# A minibinder for methylthioribose-1-phosphate isomerase

The target is methylthioribose-1-phosphate isomerase from Thermodesulfobacteriota, or possibly one domain of it.

Target sequence: MRLEKLNSLSLLWGIPSKEGLKKIKKTNSVFIPEMRPYILGLKVAERLNKEGVKPIYVTDNMLGLLFYKQKIKEVLFFYKKMENGHFWGICGSLYVCLLSHLHQVPIKALKGEEIDLRVFDQDALTIDGCLFFKNAAVEAKDEYVPMEFIK

Starting binder, 71 residues: SLSKKEKIELLQEIAESSKTPKEKFKDVEKAVEKYPGLIILDVAELNLPSGLVIIVNVEIDGDIYQLILDN

A model of the two together, with the target as the first chain:
Amino acid sequence: MRLEKLNSLSLLWGIPSKEGLKKIKKTNSVFIPEMRPYILGLKVAERLNKEGVKPIYVTDNMLGLLFYKQKIKEVLFFYKKMENGHFWGICGSLYVCLLSHLHQVPIKALKGEEIDLRVFDQDALTIDGCLFFKNAAVEAKDEYVPMEFIK
Amino acid sequence: SLSKKEKIELLQEIAESSKTPKEKFKDVEKAVEKYPGLIILDVAELNLPSGLVIIVNVEIDGDIYQLILDN
């Protein structure tokens, strides 16, 4: 089926660990954001598909509408580390957790997996047939998220 | 005017047509211009080993759908 109605689903943010993937497999589908600038969502979607979880790929910009329309029932937030009342996550973690907090959507914090962001797959760098990052350095900073947004 | 069911069928027909993903997307844009209640919310273009795939998130009479345009 090439056209599918989007129902209320979990949203995945971050890089799931193997243990985290086991917890996700109890759902049939999950929203997978693009997670720019490194387009991590494509790799995460590939992993989910191998585990039998249907990825519903969305852009990062669509998340505001999905939260507003009550299409996100929970956020599975895969953090890098936790210290001193904060979660350390990839770029965009604060944005997602603030949206979740604003719309009173529960966040389930799970330990994620680290990846080396200095290496890009060339296919992940090509958008609309253009070599988007060929001659540019792109680096996104990790973000601290206060635990009060997670409660 | 078209009913919600007819709008759904139109988008499915476009997606199943014998056209490229970019040609299919142009047909989706024409449908959105012609029929109230069809709104493109978001578009993602994926260059996969299997070929180009265009993912279109659309609103059809208030409900959100995902449309996949591939070869």

The site has two parts. Binder strand 3 pairs with the target's N-terminal strand through backbone hydrogen bonds to Arg2, Glu4 and Leu6, while binder helix 1 helps cover target Leu3. Alongside, binder strands 1 and 2 meet a largely nonpolar patch formed by target Tyr57, Thr59, Met62 and Leu65.

All structures and binding outcomes here are computed, not measured. Each round makes substitutions in the best binder so far, called the working design, and is judged against it.

## Round 1

For the Asn57Leu, Gln66Ala, Ile68Thr and Asp70Glu variant, predicted affinity improves. On strand 2, Leu57 extends the old contact with target Met62 to Leu65 and Leu66, plausibly suiting this nonpolar surface better than an amide. Ala66 gives up a hydrogen bond to the target's Tyr57 backbone but, like Thr68, preserves the strand pairing. Glu70 retains the salt bridge to target Arg2. All four substitutions carry forward.

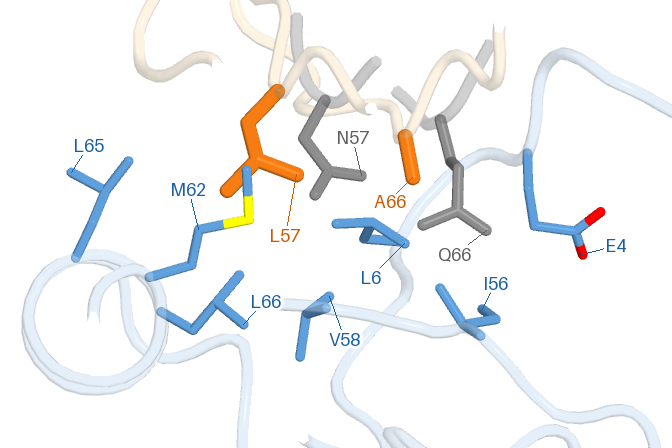
Gln66Ala and Asn57Leu near target Leu6, Met62, Leu65 and Leu66, with old side chains gray, new ones orange and target residues blue. Each close-up shows one of several predicted models, with close polar atoms joined by dashes; only those that persist from model to model count as bonds in the text.

## Round 2

With Ala15Leu, Asp42Tyr, Leu46Phe and Leu57Met in the binder, modelled binding worsens. Leu15 reaches target Leu3, Tyr42 hydrogen-bonds to target Thr59 and Asn61, and Phe46 adds target Glu34 and Val58. Met57, however, trades target Leu65 and Leu66 for Leu6, which may outweigh those additions.

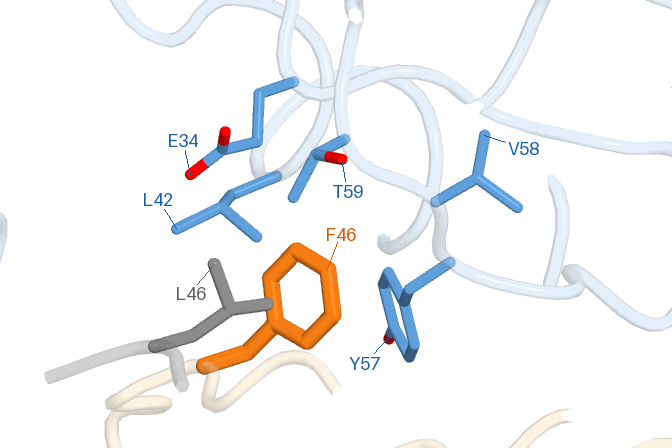
Leu46Phe beside target Glu34, Tyr57, Val58 and Thr59.

## Round 3

The Ala15Pro, Pro49Tyr, Tyr65Asn and Leu67Arg variant shows a large loss in computed affinity. No reliable binding arrangement emerges. Binder Tyr65 and Leu67 normally lie against target Leu3, which polar replacements probably cover poorly, and proline may also distort helix 1.

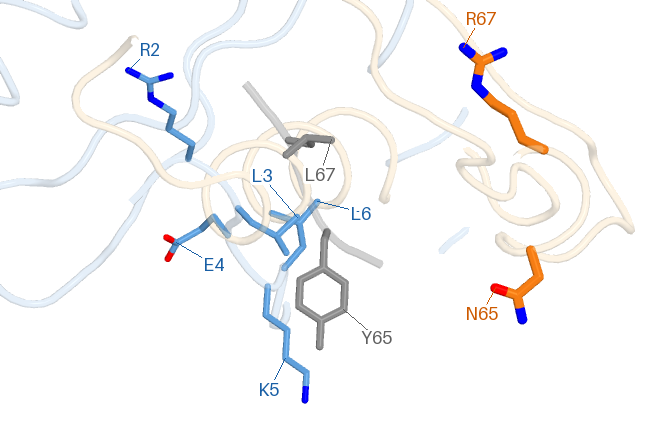
Tyr65Asn and Leu67Arg, laid onto the earlier pose beside target Arg2 through Leu6.

## Round 4

Leu46Phe, Ile64Val, Ala66Gly and Leu67Ser make predicted binding much weaker. Val64 no longer reaches target Lys69, and Gly66 loses its packing against target Leu6. Ser67 gains a hydrogen bond to the target's Arg2 backbone as binder Thr68 loses its own. Trimming these side chains may leave strand 3 too loose.

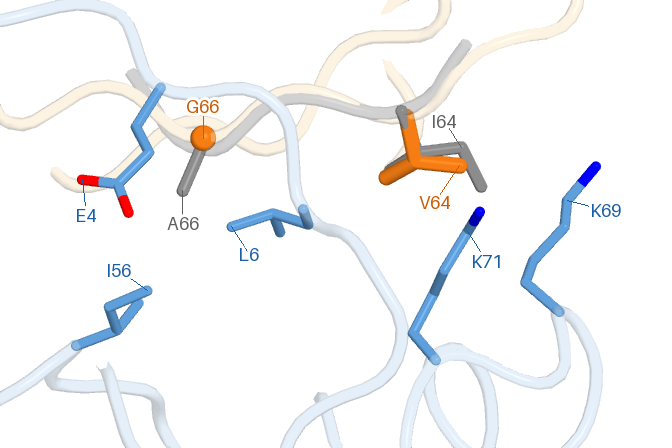
Ile64Val and Ala66Gly near target Leu6, Lys69 and Lys71.

## Round 5

For Gln12Met, Ile55Thr, Glu59Ile and Leu67Lys, expected affinity declines sharply, and the binder's placement becomes uncertain. In the working design, Ile55 touches target Tyr57 and Met62, while Gln12 and Leu67 touch target Leu3. Making two of these contacts more polar is a possible cause.

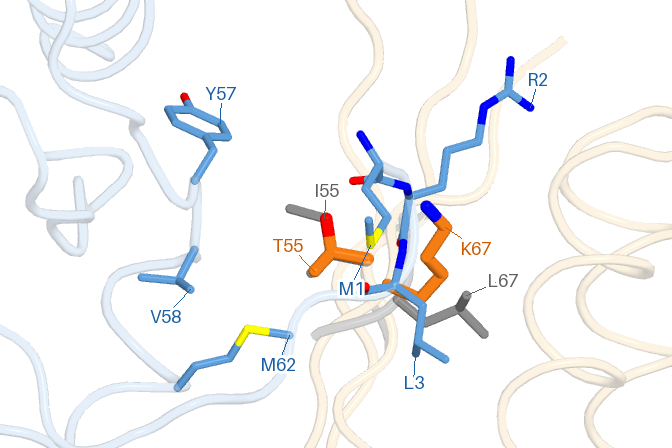
Ile55Thr and Leu67Lys, laid onto the earlier pose near target Leu3, Tyr57 and Met62.

## Round 6

With Gln12Asn, Ile55Phe, Ala66Phe and Leu67Phe, the computed verdict is weaker binding. Asn12 hydrogen-bonds to the target's Leu3 backbone and Phe66 reaches target Ile56, but Phe55 loses target Met62. The binder shifts, perhaps to accommodate the rings, and its Ala15 leaves target Arg2.

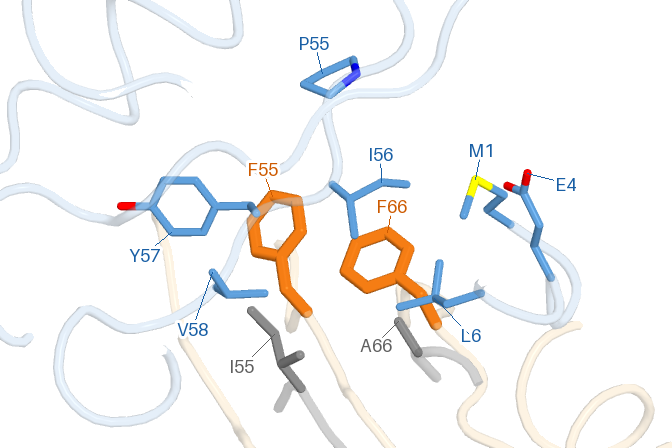
Ala66Phe and Ile55Phe near target Leu6, Ile56 and Tyr57.

## Round 7

Modelled against the target, the Glu16Asp, Glu59Asp, Ala66Gln and Glu70Asp variant loses much affinity and has no dependable pose. Binder Glu16 and Glu70 normally form salt bridges with target Arg2. Shorter acids might reach it less easily, and the restored glutamine may fit poorly beside target Leu6.

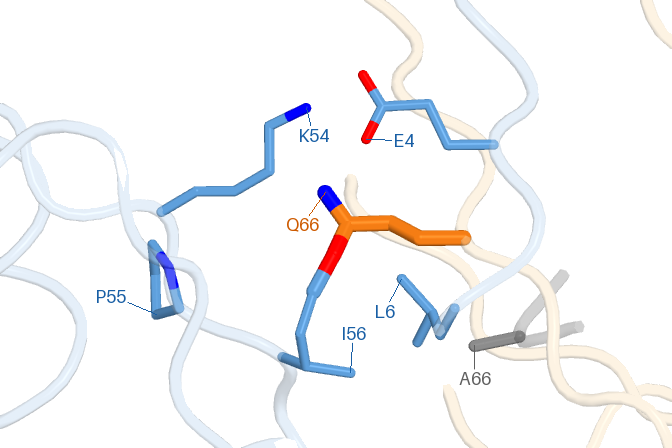
Ala66Gln among target Glu4, Leu6 and Ile56.

## Round 8

Ala15Gln, Glu16Gln, Leu57Val and Thr68Gly make modelled binding far weaker. Target Arg2 loses its salt bridges to binder positions 16 and 70 and its backbone pairing with position 68. The shorter Val57 keeps target Met62 but drops Leu65 and Leu66. A new hydrogen bond from Gln15 to the target's Met1 backbone apparently cannot compensate.

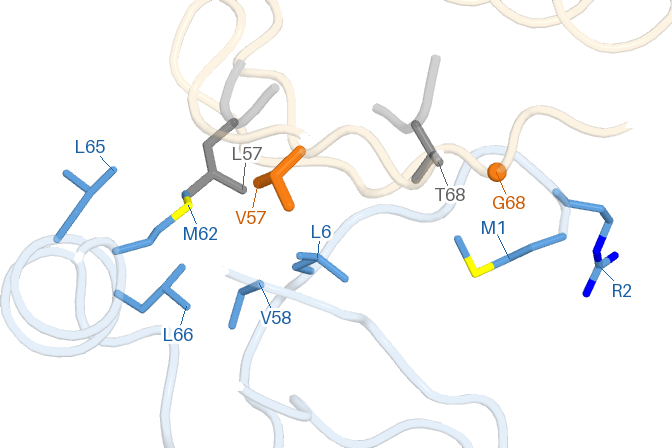
Leu57Val and Thr68Gly with target Arg2, Met62, Leu65 and Leu66.

## Round 9

For Gln12Asp, Leu41Ile, Pro49Val and Ile64Pro, predicted affinity falls steeply, leaving no trustworthy complex. Binder Ile64 normally pairs with the backbone of target Leu6. Proline lacks an amide hydrogen and probably disrupts this pairing, though changes beside target Leu3 and Leu65 could contribute.

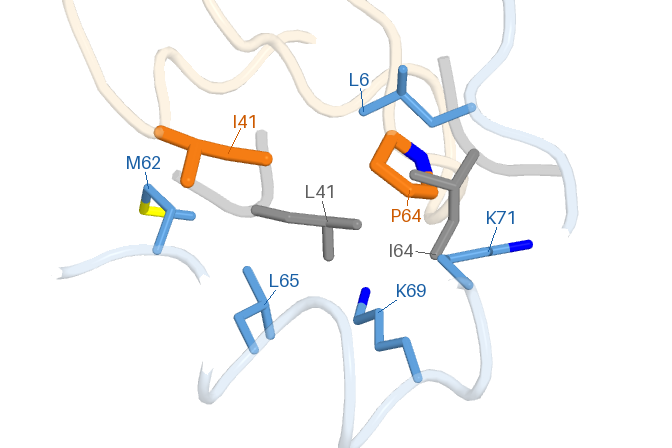
Ile64Pro and Leu41Ile near target Leu6, Leu65 and Lys69.

## Round 10

With Phe25Leu, Ala44Lys, Ser50Glu and Val53Lys in the binder, computed binding improves. Where Ala44 touches only target Thr59, Lys44 stretches from strand 1 across target Tyr57, Val58 and Thr59 and forms a salt bridge with Glu34. Lysine seems suited to this spot, offering both a hydrocarbon stem and a charged tip. In the loop, Glu50 gains a hydrogen bond to target Asn49, which Lys53 only grazes; Leu25 makes no lasting contact.

The pose shifts: binder Asp42 now hydrogen-bonds to target Thr59, while binder Ile55 and Leu57 leave target Met62. Their separate effects are unknown, and all four substitutions enter the working design.

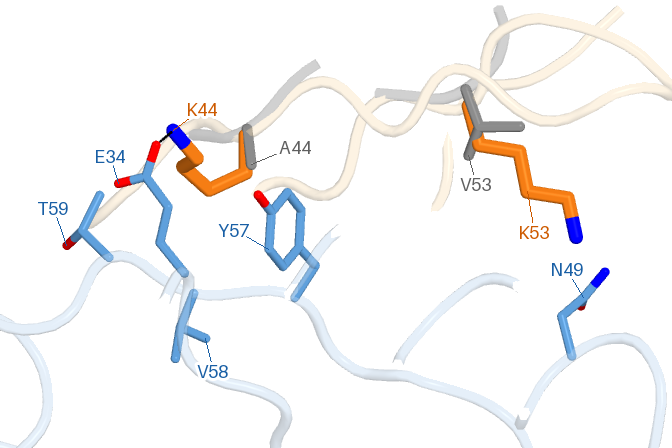
Ala44Lys and Val53Lys near target Glu34, Asn49 and Tyr57, with the old binder laid onto the new pose.

## Round 11

The Leu11Met, Glu16Asp, Pro49Asp and Leu69Phe variant shows a loss in predicted affinity. Asp16 and Asp49 gain salt bridges to target Arg2 and Lys50, respectively, and Met11 settles against target Leu3 as binder Ile8 leaves it. These contacts do not explain the decline.

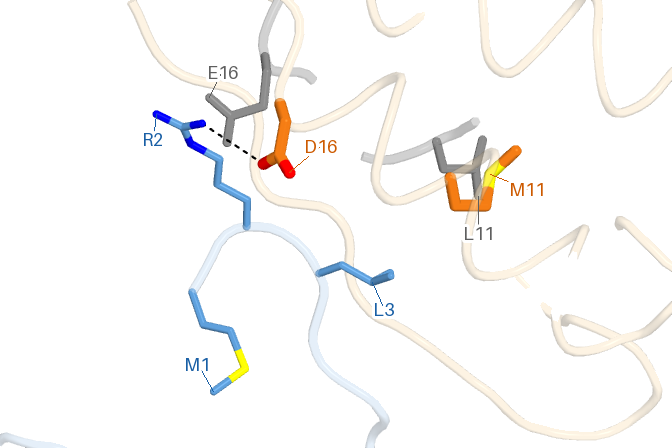
Glu16Asp and Leu11Met beside target Met1, Arg2 and Leu3.

## Round 12

Leu11Met, Ala15Phe, Glu45Pro and Leu46Val make expected binding much weaker, with no well-defined pose. Binder Leu46 normally rests on target Ala45 and Tyr57. Valine may fall short of them, and the neighboring proline may bend strand 1.

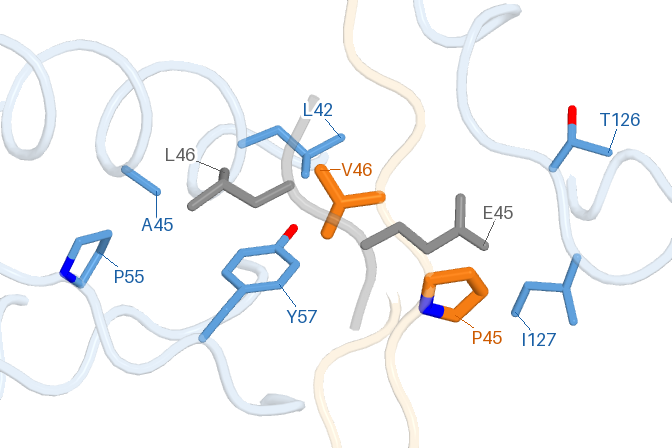
Leu46Val and Glu45Pro near target Leu42, Ala45 and Tyr57.

## Round 13

For Glu50Arg, Ala66Leu, Leu67Arg and Thr68Asp, computed affinity drops greatly, and the binder cannot be placed reliably. Possible costs include a charge against target Leu3, extra bulk beside target Leu6 and Ile56, and removal of the glutamate that bonds to target Asn49.

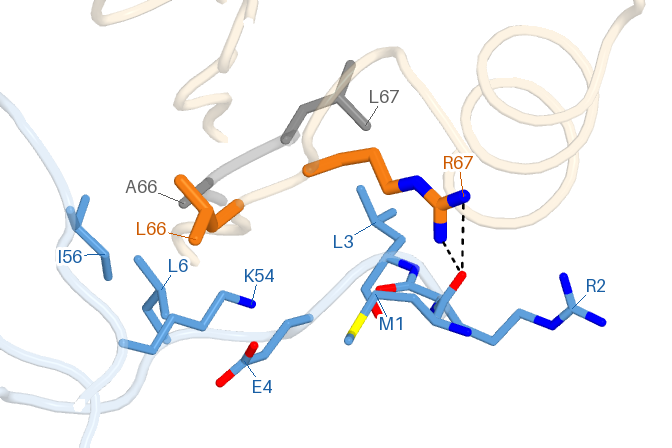
Ala66Leu and Leu67Arg near target Leu3, Leu6 and Ile56.

## Round 14

With Leu41Tyr, Leu46Phe, Ile64Gln and Thr68Lys, predicted binding is far worse and its geometry unresolved. Glutamine may not reproduce the packing of Ile64 against target Lys69 and Lys71, and Lys68 could bring positive charge near target Arg2.

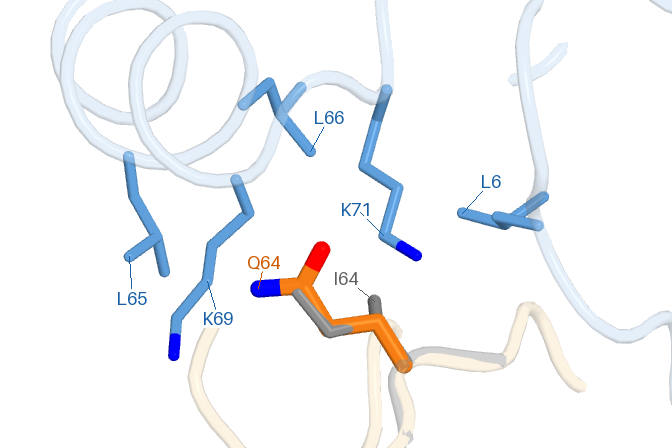
Ile64Gln, laid onto the earlier pose near target Leu6, Lys69 and Lys71.

## Round 15

The Glu16Met, Leu48Tyr, Asp63Trp and Leu69Met variant suffers a large loss in modelled affinity and finds no settled pose. Tryptophan cannot replace the salt bridge from binder Asp63 to target Lys5, although changes facing target Met1 and Glu46 may also matter.

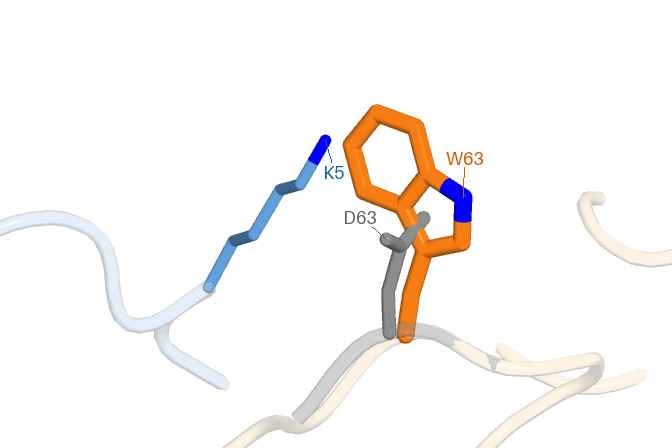
Asp63Trp, laid onto the earlier pose beside target Lys5.

## Round 16

Lys44Arg, Glu45Pro, Leu46Phe and Leu69Met make computed binding far weaker. Arg44 retains the lysine's contacts. Phe46 leaves target Tyr57 and spreads along the target helix from Leu42 to Asn49, while binder Glu50 loses its hydrogen bond there. That rearrangement, or strain from proline in strand 1, may be responsible.

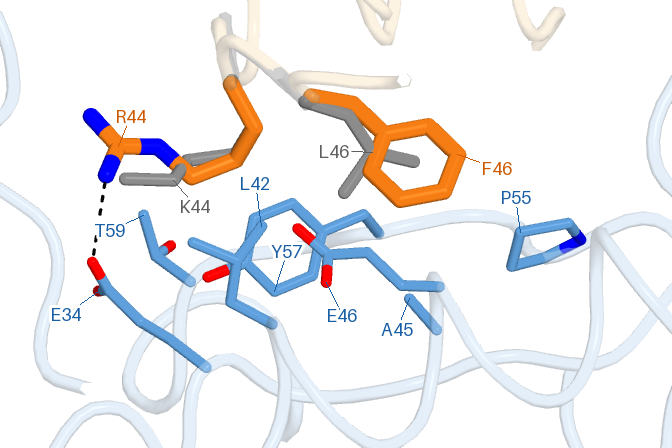
Leu46Phe and Lys44Arg near target Glu34, Leu42, Ala45 and Tyr57.

## Round 17

For Glu16Lys, Lys44Arg, Lys53Gln and Ala66Met, expected affinity declines steeply, without a credible pose. Methionine may fit poorly where alanine meets target Leu6 and Ile56, and Lys16 reverses a charge near target Met1 and Arg2.

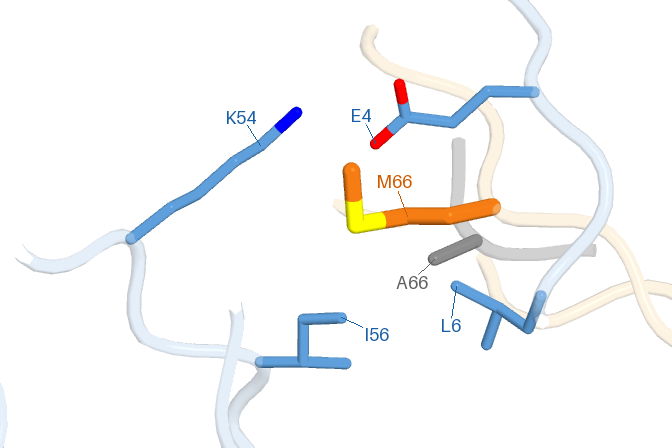
Ala66Met among target Glu4, Leu6, Lys54 and Ile56.

## Round 18

With Asp42Asn, Leu48Phe, Pro49Ser and Ala66Val, predicted binding holds about steady. Val66 keeps alanine's contacts, and Asn42 bonds to the backbone of target Tyr57 and Thr59, giving up the Thr59 side chain. Phe48 extends from target Glu46 to Ala45, Asn49 and Pro55. With no clear net benefit, the working design is retained.

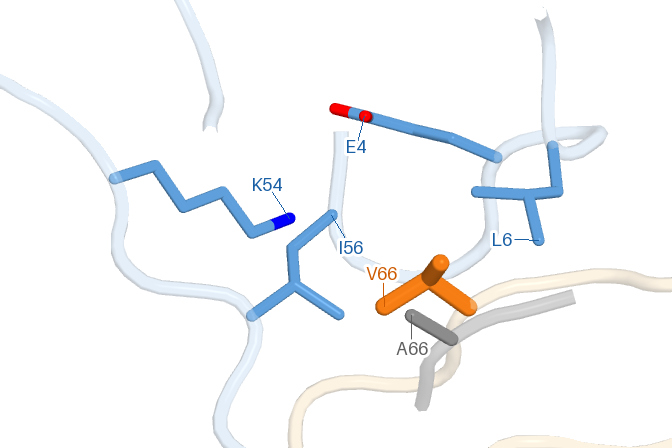
Ala66Val among target Glu4, Leu6, Lys54 and Ile56.

## What the target favors

The best design combines the substitutions of rounds 1 and 10. It is predicted to bind far better than the starting binder, through a confidently modelled interface.

Final binder: SLSKKEKIELLQEIAESSKTPKEKLKDVEKAVEKYPGLIILDVKELNLPEGLKIIVLVEIDGDIYALTLEN

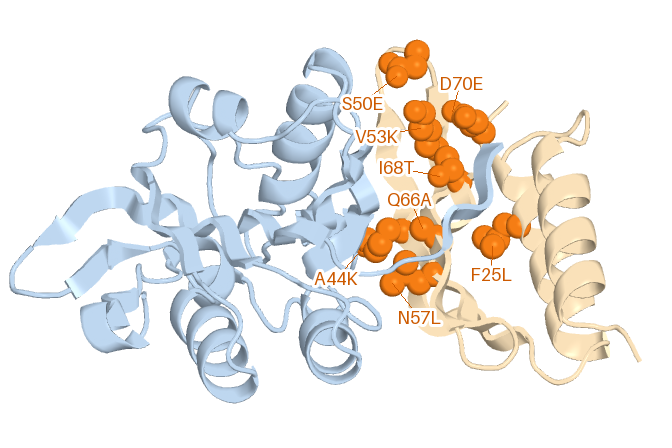
The final complex, with the target pale blue, the binder pale orange and side chains that differ from the start as orange spheres.

Because substitutions come in groups, preferences at single positions are inferences. The predictions favor an intact strand 3, paired with the target through binder positions 64, 66 and 68. Along it, they favor an acid at 63 for target Lys5, isoleucine at 64, a compact alanine or valine at 66, and threonine at 68. Binder Tyr65 and Leu67, helped by helix 1, supply uncharged cover for target Leu3.

Across the adjoining surface, the favored binder has leucines at 46 and 57, a hydrogen-bonding side chain at 42 for target Thr59, lysine at 44 for target Glu34, and glutamate at 50 for target Asn49. The predictions disfavor proline in the contacting strands, glycine in strand 3, polar or charged residues at 67, and phenylalanine at 46, even where its ring touches more of the target.